The target is the transcription regulator AsnC/Lrp ligand binding domain-containing protein.

Target sequence: MAIGFVLINVTPGAEKKIFDTMIKWEEIQELYPLFGDYDLIAKIQANDYEGLSEIVVNKIRALKGVTETKTLTGAKF

Starting nanobody, numbered sequentially along the chain: EVQLVESGGGLVQAGGFLRLSCELRGSTFSNHAVAWFRQAPGKEREFVAGMSSSTDYAEFVKGRFTISRDNAKSTVYLQMSSLKPEDTAIYFCARGPKGGLISNEEFYGYWGRGTQVTVSS

Predicted structure:
Amino acid sequence: MAIGFVLINVTPGAEKKIFDTMIKWEEIQELYPLFGDYDLIAKIQANDYEGLSEIVVNKIRALKGVTETKTLTGAKF
Amino acid sequence: EVQLVESGGGLVQAGGFLRLSCELRGSTFSNHAVAWFRQAPGKEREFVAGMSSSTDYAEFVKGRFTISRDNAKSTVYLQMSSLKPEDTAIYFCARGPKGGLISNEEFYGYWGRGTQVTVSS
């Protein structure tokens, strides 16, 4: 099991629509709107690292209006 | 296709009891938050009770309502007691991510169609 945090930017005005779409997804554990350099942050879960990449590339980045993503994967100590 | 189906609403006298049920079809509750909201005529929809890793209740219903769930049946319940005319509303079941904003309706992506609860004096 792998956890990722995805920072997301969208075209201006698309924040609510993209939020309302993403909040329905099974892969989303948490989703928050932000002020500042990014518009949204999502906590996502997958079986492994490849699964996290698939969610980001094939679902999040595929949404019309998503302009940028930055993925932060969980560290282990 | 995710679908939430509420049942158990009806007409009851003040001081009475009702148990609402919400069945989730096409998915499970085990990795999600579930909640009840209500909307009285002419008012905005408001949070009633929610459950994720913890349970939260609106102040106006604490002590009178209990939320619970049966993950094996994919069903959530709202046990309502000491009902008042002010509790008259359409009650909605909702499902969203398990994150900590369980009282905010905007964080629920799936909603049932609602069940009417009417409390007469």

All structures and outcomes here are computed predictions, and none has been measured.

The first mutant puts phenylalanine in place of Tyr110 in the nanobody's CDR3. The tyrosine rests against target Lys24 and hydrogen-bonds to its backbone. The predicted effect on target engagement is a reduction relative to the template, meaning the best design so far, and no reliable binding position emerges. The missing hydroxyl may matter in this setting, and the starting design remains the template.

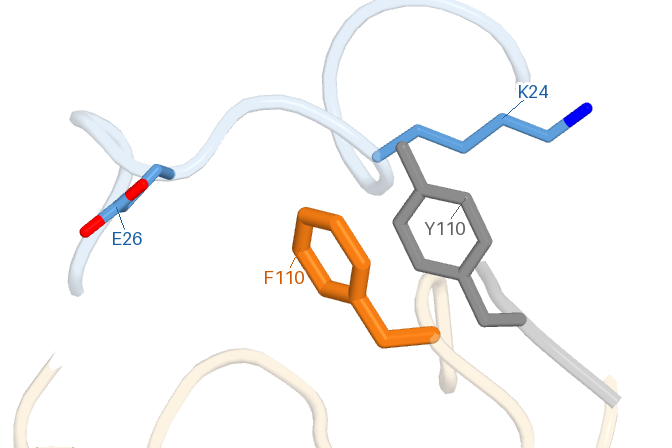
Tyr110 to phenylalanine beside target Lys24 and Glu26, with the old side chain gray, the new one orange and target residues blue. In every panel, a dashed line is a polar contact in that particular model; the text goes by what most predictions agree on, which may be fewer bonds.

Next come glycine in place of Pro97, lysine in place of Gly99 and aspartate in place of Tyr110. Pro97 lies against target Ile23, Ile28 and Gln29, Gly99 forms a backbone-to-backbone hydrogen bond with target Gln29, and Tyr110 meets target Lys24. Looking at this trio, the predicted binding verdict is unfavorable. The mutant finds no settled position and is dropped. Losing two rings could cost packing, but the effects cannot be separated.

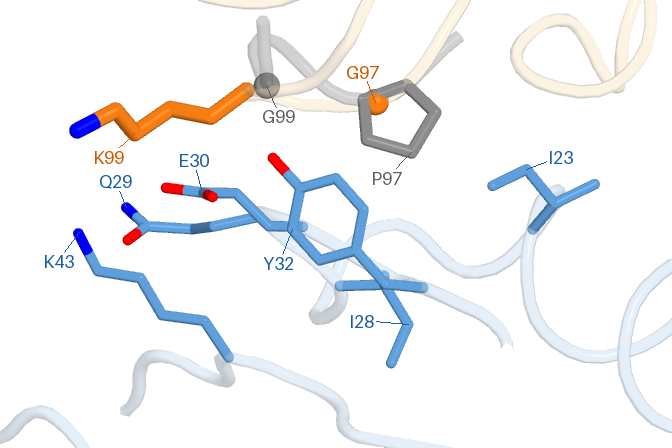
Gly99 to lysine and Pro97 to glycine, overlaid on the template's pose near target Ile23, Ile28, Gln29 and Glu30.

Another CDR3 mutant has histidine in place of Arg95, serine in place of Leu101 and phenylalanine in place of Tyr108. Arg95 forms a salt bridge with target Glu26, Leu101 leans on target Tyr32, and Tyr108 has no lasting contact. Binding-wise, the mutant is predicted to be impaired, and it is set aside. Its placement is uncertain. Histidine is shorter than arginine and mostly uncharged, so a lost salt bridge is one possible cause.

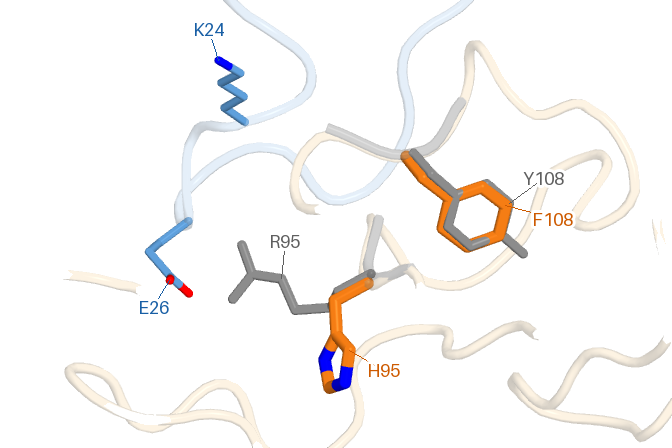
Arg95 to histidine and Tyr108 to phenylalanine, overlaid on the template's pose near target Lys24 and Glu26.

Now consider leucine in place of Gly99, whose backbone pairs with Gln29 in a target strand. Versus the template, this mutant is predicted to be the weaker binder, with no dependable docking. Glycine allows backbone shapes that other residues resist, and the loop may need that freedom here. Gly99 stays.

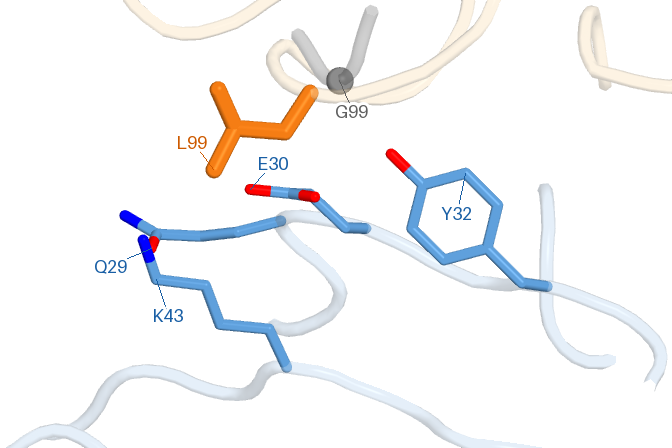
Gly99 to leucine, overlaid on the template's pose near target Gln29, Glu30, Tyr32 and Lys43.

In CDR1, asparagine goes in place of Ser27, which hydrogen-bonds to Glu26 in a target loop. The short version for this replacement: worse binding is expected. No clear arrangement of the complex results. Asparagine can also donate a hydrogen bond, but perhaps its longer side chain fits the spacing less well. Serine is kept.

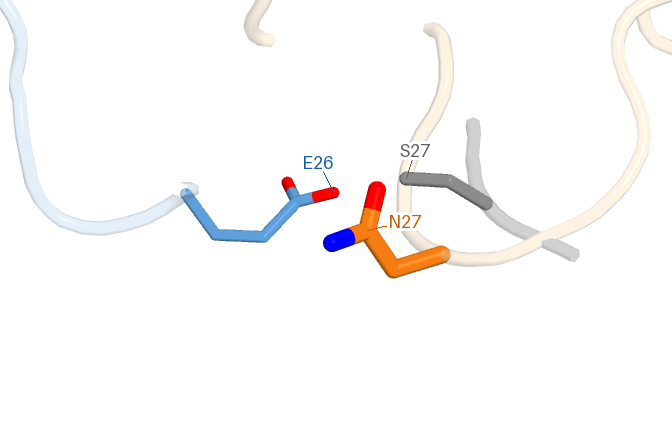
Ser27 to asparagine, overlaid on the template's pose beside target Glu26.

The next mutant has arginine in place of Gly99, the backbone partner of target Gln29. Following this replacement, predicted binding is reduced, and the nanobody cannot be placed with confidence. A charged side chain fails here as a nonpolar one does, which suggests that bulk or backbone shape is the issue. The template is unchanged.

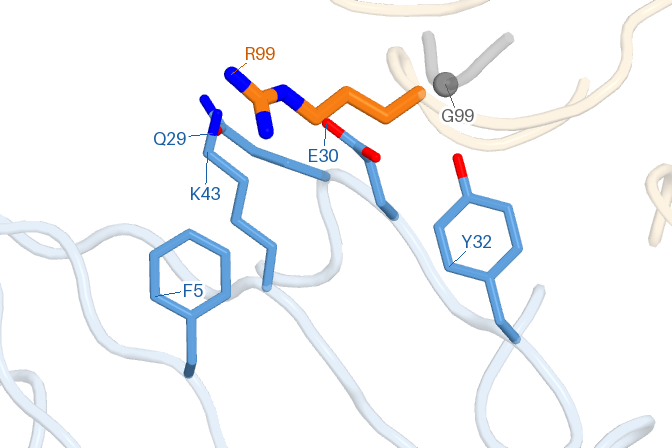
Gly99 to arginine, overlaid on the template's pose near target Gln29, Glu30, Tyr32 and Lys43.

Further along CDR3, isoleucine goes in place of Glu106, which only grazes Phe19 on a target helix. The predicted effect on target engagement is an improvement, and this mutant becomes the template. Ile106 lightly touches target Phe19 and Ile23, while Gly99 gains a backbone hydrogen bond to target Tyr32. A hydrocarbon side chain probably suits this nonpolar patch better than a carboxylate, although such light contact is only a partial explanation.

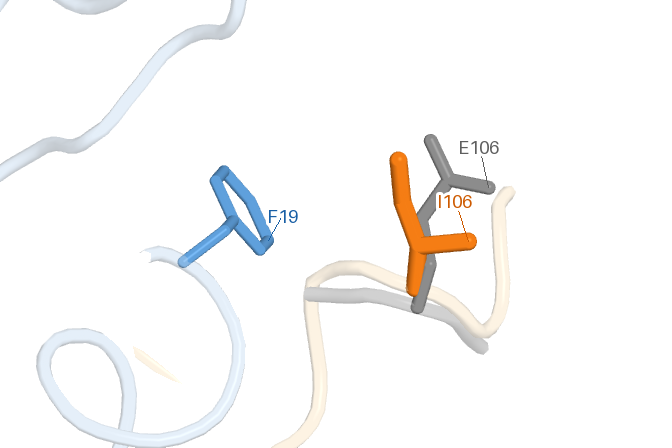
Glu106 to isoleucine beside target Phe19.

On this template come threonine in place of Ser27, aspartate in place of Gly99 and isoleucine in place of Phe107. Here Ser27 just brushes target Glu26, Gly99 has its backbone bond to target Tyr32, and Phe107 sits against target Phe19 and Tyr32. Looking at the combination, the predicted verdict is strongly unfavorable. It yields no trustworthy complex and is discarded. Losing either the glycine or the aromatic ring could contribute, and threonine's part is unknown.

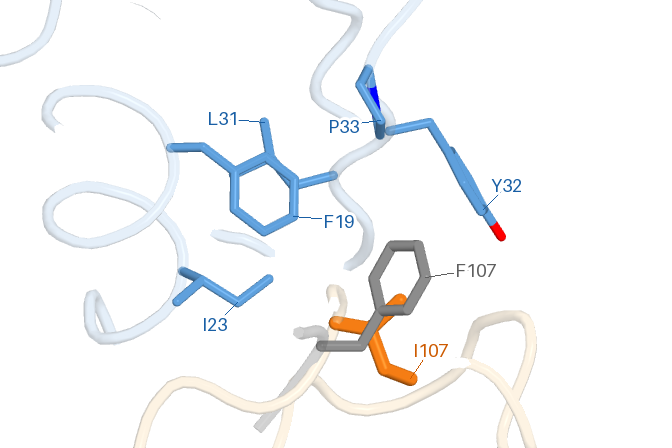
Phe107 to isoleucine among target Phe19, Ile23, Leu31 and Tyr32.

Now take asparagine in place of Gly100, a CDR3 residue in faint contact with target Tyr32. Binding-wise, the mutant is predicted to be greatly improved, and it becomes the template. Asn100 lies against target Glu30 and hydrogen-bonds to the backbone of target Leu31, while the bond from Gly99 to target Tyr32 disappears. An amide is well suited to the exposed backbone of a strand, and the new contacts seem to outweigh the lost one.

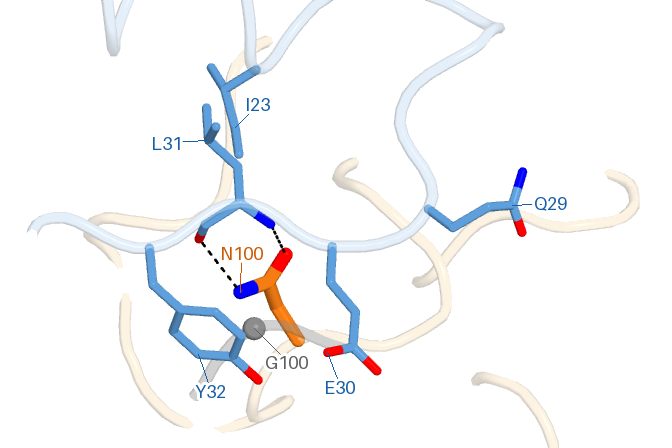
Gly100 to asparagine along target Gln29, Glu30, Leu31 and Tyr32.

Phenylalanine in place of Tyr110 returns in this new setting, where the tyrosine rests on target Lys24. Versus the template, the mutant is expected to be a much weaker binder, and it has no reliable position. The tyrosine shows no hydrogen bond in this template, so the contacts do not explain the drop. The replacement is not adopted here.

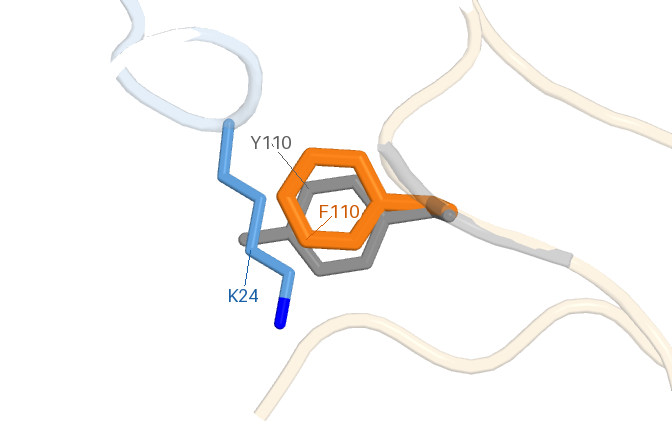
Tyr110 to phenylalanine, overlaid on the template's pose beside target Lys24.

The next mutant has leucine in place of Pro97, glycine in place of Phe107 and phenylalanine in place of Tyr110. The old residues respectively meet target Ile23, Ile28 and Gln29; Phe19 and Tyr32; and Lys24. The short version: much worse binding is predicted, so the template stands. No convincing complex forms. The loop loses both proline's stiffness and a large packing surface at 107, but no single replacement can be blamed.

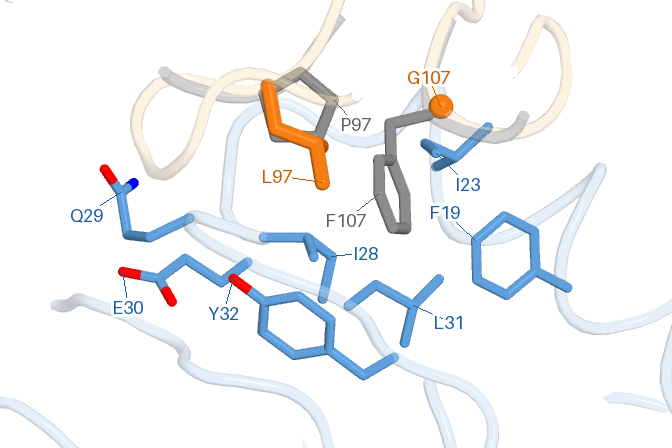
Pro97 to leucine and Phe107 to glycine near target Phe19, Ile23, Ile28, Gln29 and Tyr32.

Then come leucine in place of Ile102, tyrosine in place of Phe107 and phenylalanine in place of Tyr110. Ile102 has no persistent contact, Phe107 lies on target Phe19 and Tyr32, and Tyr110 lies on target Lys24. Following these replacements, predicted binding is enhanced, and all three enter the template. Both new rings keep the old partners, and Leu102 still makes no stable contact. The contacts therefore do not explain the gain, and no one replacement earns the credit. Since Phe110 fares badly alone, its effect appears to depend on the rest of the loop.

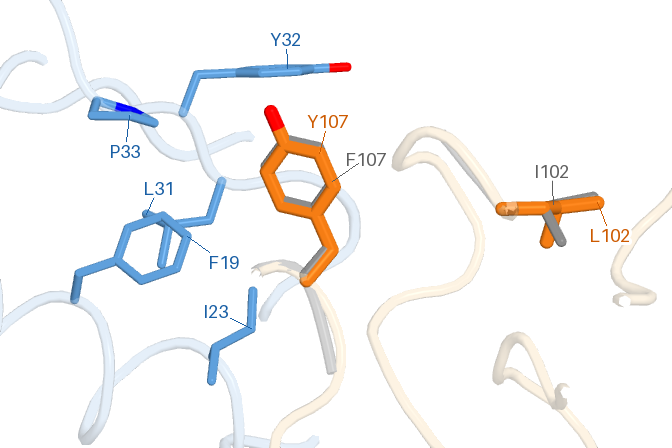
Phe107 to tyrosine and Ile102 to leucine near target Phe19, Ile23, Leu31 and Tyr32.

Now serine goes in place of Tyr107, whose ring lies against target Phe19 and Tyr32. The predicted effect on target engagement is a large reduction, with no well-defined placement. Serine offers a hydroxyl without a ring, suggesting that the ring is what counts. Tyrosine is retained.

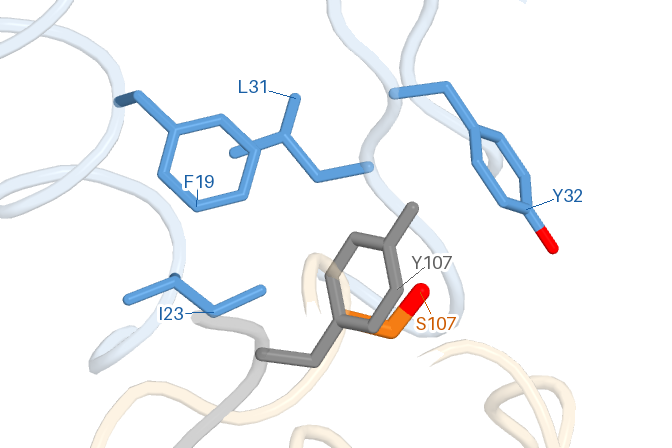
Tyr107 to serine among target Phe19, Ile23, Leu31 and Tyr32.

Isoleucine in place of Tyr107 changes the same contact with target Phe19 and Tyr32. Looking at this replacement, the predicted verdict is strongly unfavorable, and the mutant is dropped. Its position on the target is unresolved. Being hydrophobic is apparently not enough, perhaps because a branched chain cannot match a flat ring against aromatic partners.

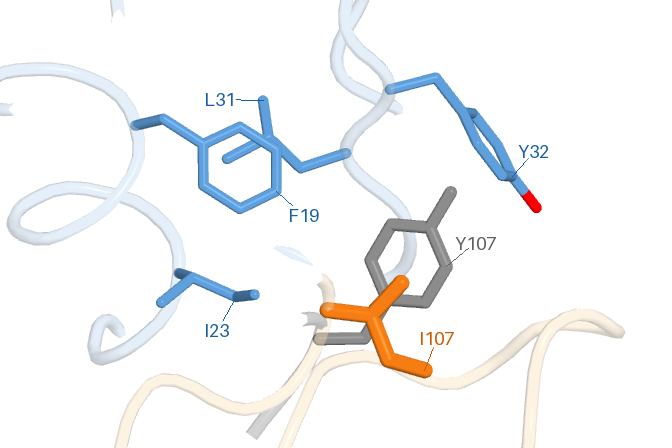
Tyr107 to isoleucine among target Phe19, Ile23, Leu31 and Tyr32.

With threonine in place of Tyr107, the ring facing target Phe19 and Tyr32 gives way to a short, branched, polar side chain. Binding-wise, the mutant is predicted to be impaired, and the template stays. Thr107 only skims target Phe19, Ile23 and Leu31 and no longer reaches Tyr32. This again points to a need for a ring, though it is unclear why threonine loses less than serine or isoleucine.

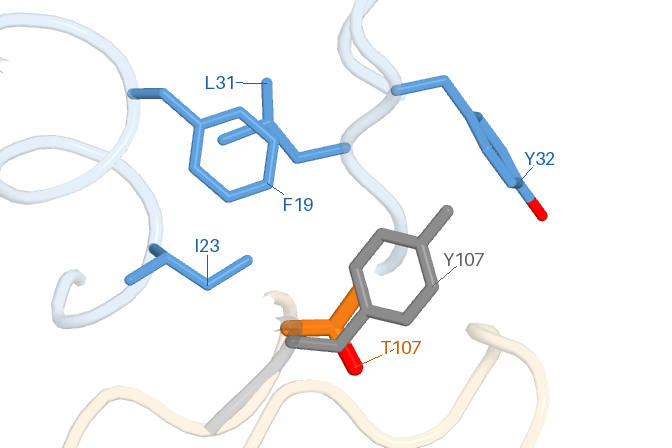
Tyr107 to threonine among target Phe19, Ile23, Leu31 and Tyr32.

Arginine in place of Gly99 now appears on the current template, where the glycine's backbone bonds to that of target Gln29. Versus the template, the mutant is predicted to be a far weaker binder and is not kept. Arg99 preserves the bond and presses against target Gln29 and Glu30, but the nanobody's Lys98 loses its packing on Gln29. The added side chain may unsettle the loop, costing more than its contacts return.

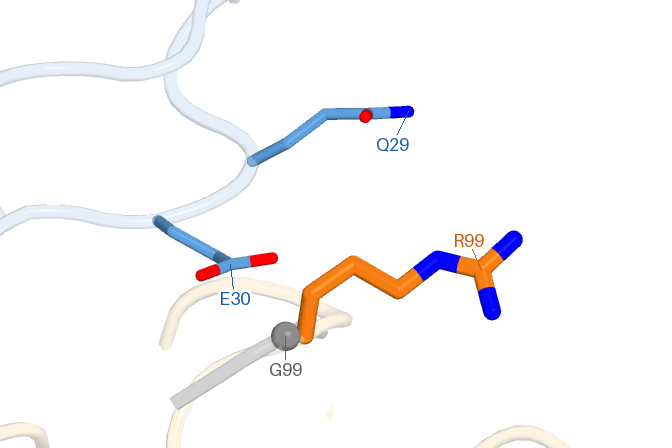
Gly99 to arginine beside target Gln29 and Glu30.

Alanine in place of Gly99 adds just a methyl group to that backbone partner of target Gln29. The short version: worse binding is expected, so glycine remains. Ala99 keeps the hydrogen bond and adds packing on target Glu30, so lost contacts are not the explanation. That even a methyl is costly supports the idea that the loop needs glycine's backbone freedom.

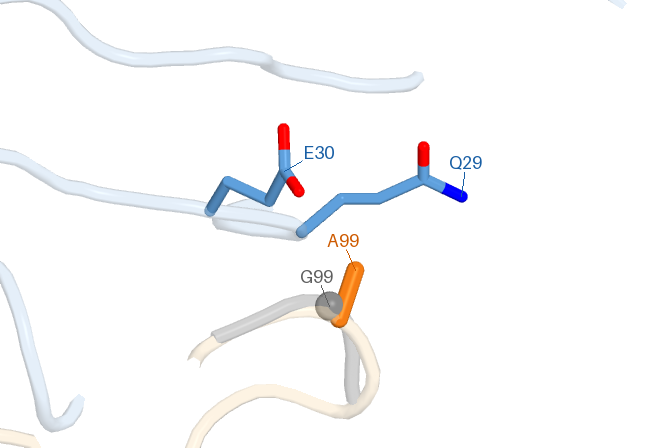
Gly99 to alanine beside target Gln29 and Glu30.

Also in CDR3, serine goes in place of Gly109, which lightly touches Ile23 and Lys24 on the target helix. Following this replacement, predicted binding is sharply reduced, and no stable placement is found. There may be too little room for a side chain, or the loop may need a glycine to bend here. Gly109 is kept.

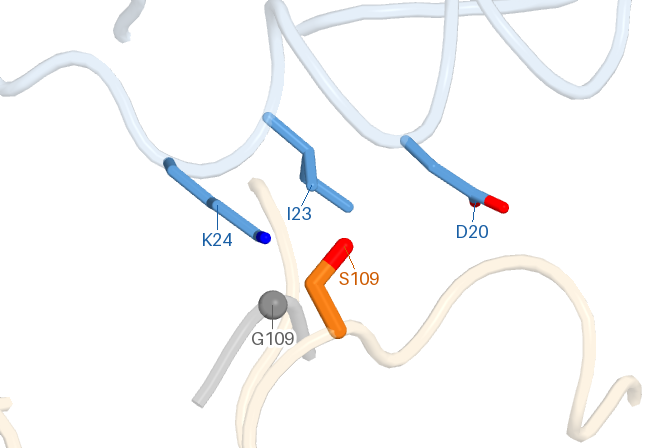
Gly109 to serine near target Asp20, Ile23 and Lys24.

Now take lysine in place of Arg95, glutamine in place of Lys98 and leucine in place of Phe110. Arg95 makes the salt bridge to target Glu26, Lys98 lies along target Gln29, and Phe110 rests on target Lys24. The predicted effect on target engagement is a large reduction, and the template is retained. Lys95 and Leu110 have no lasting contacts, and Gln98 only grazes Gln29. Each replacement keeps some of the old chemistry yet loses contact, so reach and shape probably matter, though their shares are unknown.

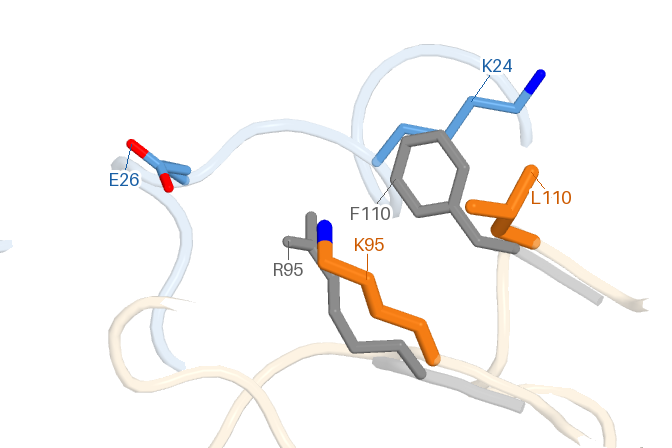
Arg95 to lysine and Phe110 to leucine near target Lys24 and Glu26.

The best design overall carries Asn100, Leu102, Ile106, Tyr107 and Phe110. It is predicted to bind far better than the starting nanobody, and its interface is modelled with confidence.

Final sequence: EVQLVESGGGLVQAGGFLRLSCELRGSTFSNHAVAWFRQAPGKEREFVAGMSSSTDYAEFVKGRFTISRDNAKSTVYLQMSSLKPEDTAIYFCARGPKGNLLSNEIYYGFWGRGTQVTVSS

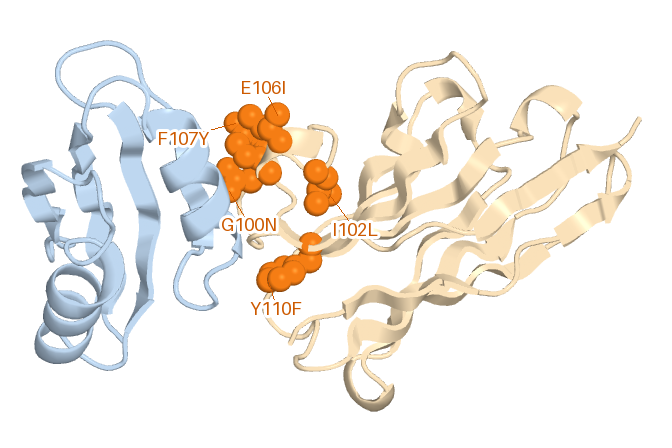
The final complex, with the target pale blue, the nanobody pale orange and side chains that differ from the start as orange spheres.

For this target, the predictions favor an interface carried mainly by CDR3. Target Glu26 takes a salt bridge from Arg95 and hydrogen bonds from Ser27 and His32 in CDR1. Along the target strand, the favored arrangement has Lys98 against Gln29, Gly99 pairing with the Gln29 backbone, and Asn100 lying on Glu30 while bonding to the Leu31 backbone. Pro97 covers target Ile23, Ile28 and Gln29.

Around the helix, the predictions favor an aromatic ring at binder position 107 against target Phe19 and Tyr32, with isoleucine preferred to glutamate at 106. Position 110 offers another ring to target Lys24, but phenylalanine succeeds there only alongside Leu102 and Tyr107.

The predictions argue against side chains at binder positions 99 and 109, nonaromatic residues at 107, and asparagine at 27. Replacing Arg95, Pro97 or Lys98 also looks risky, although those residues are changed only in combination with others.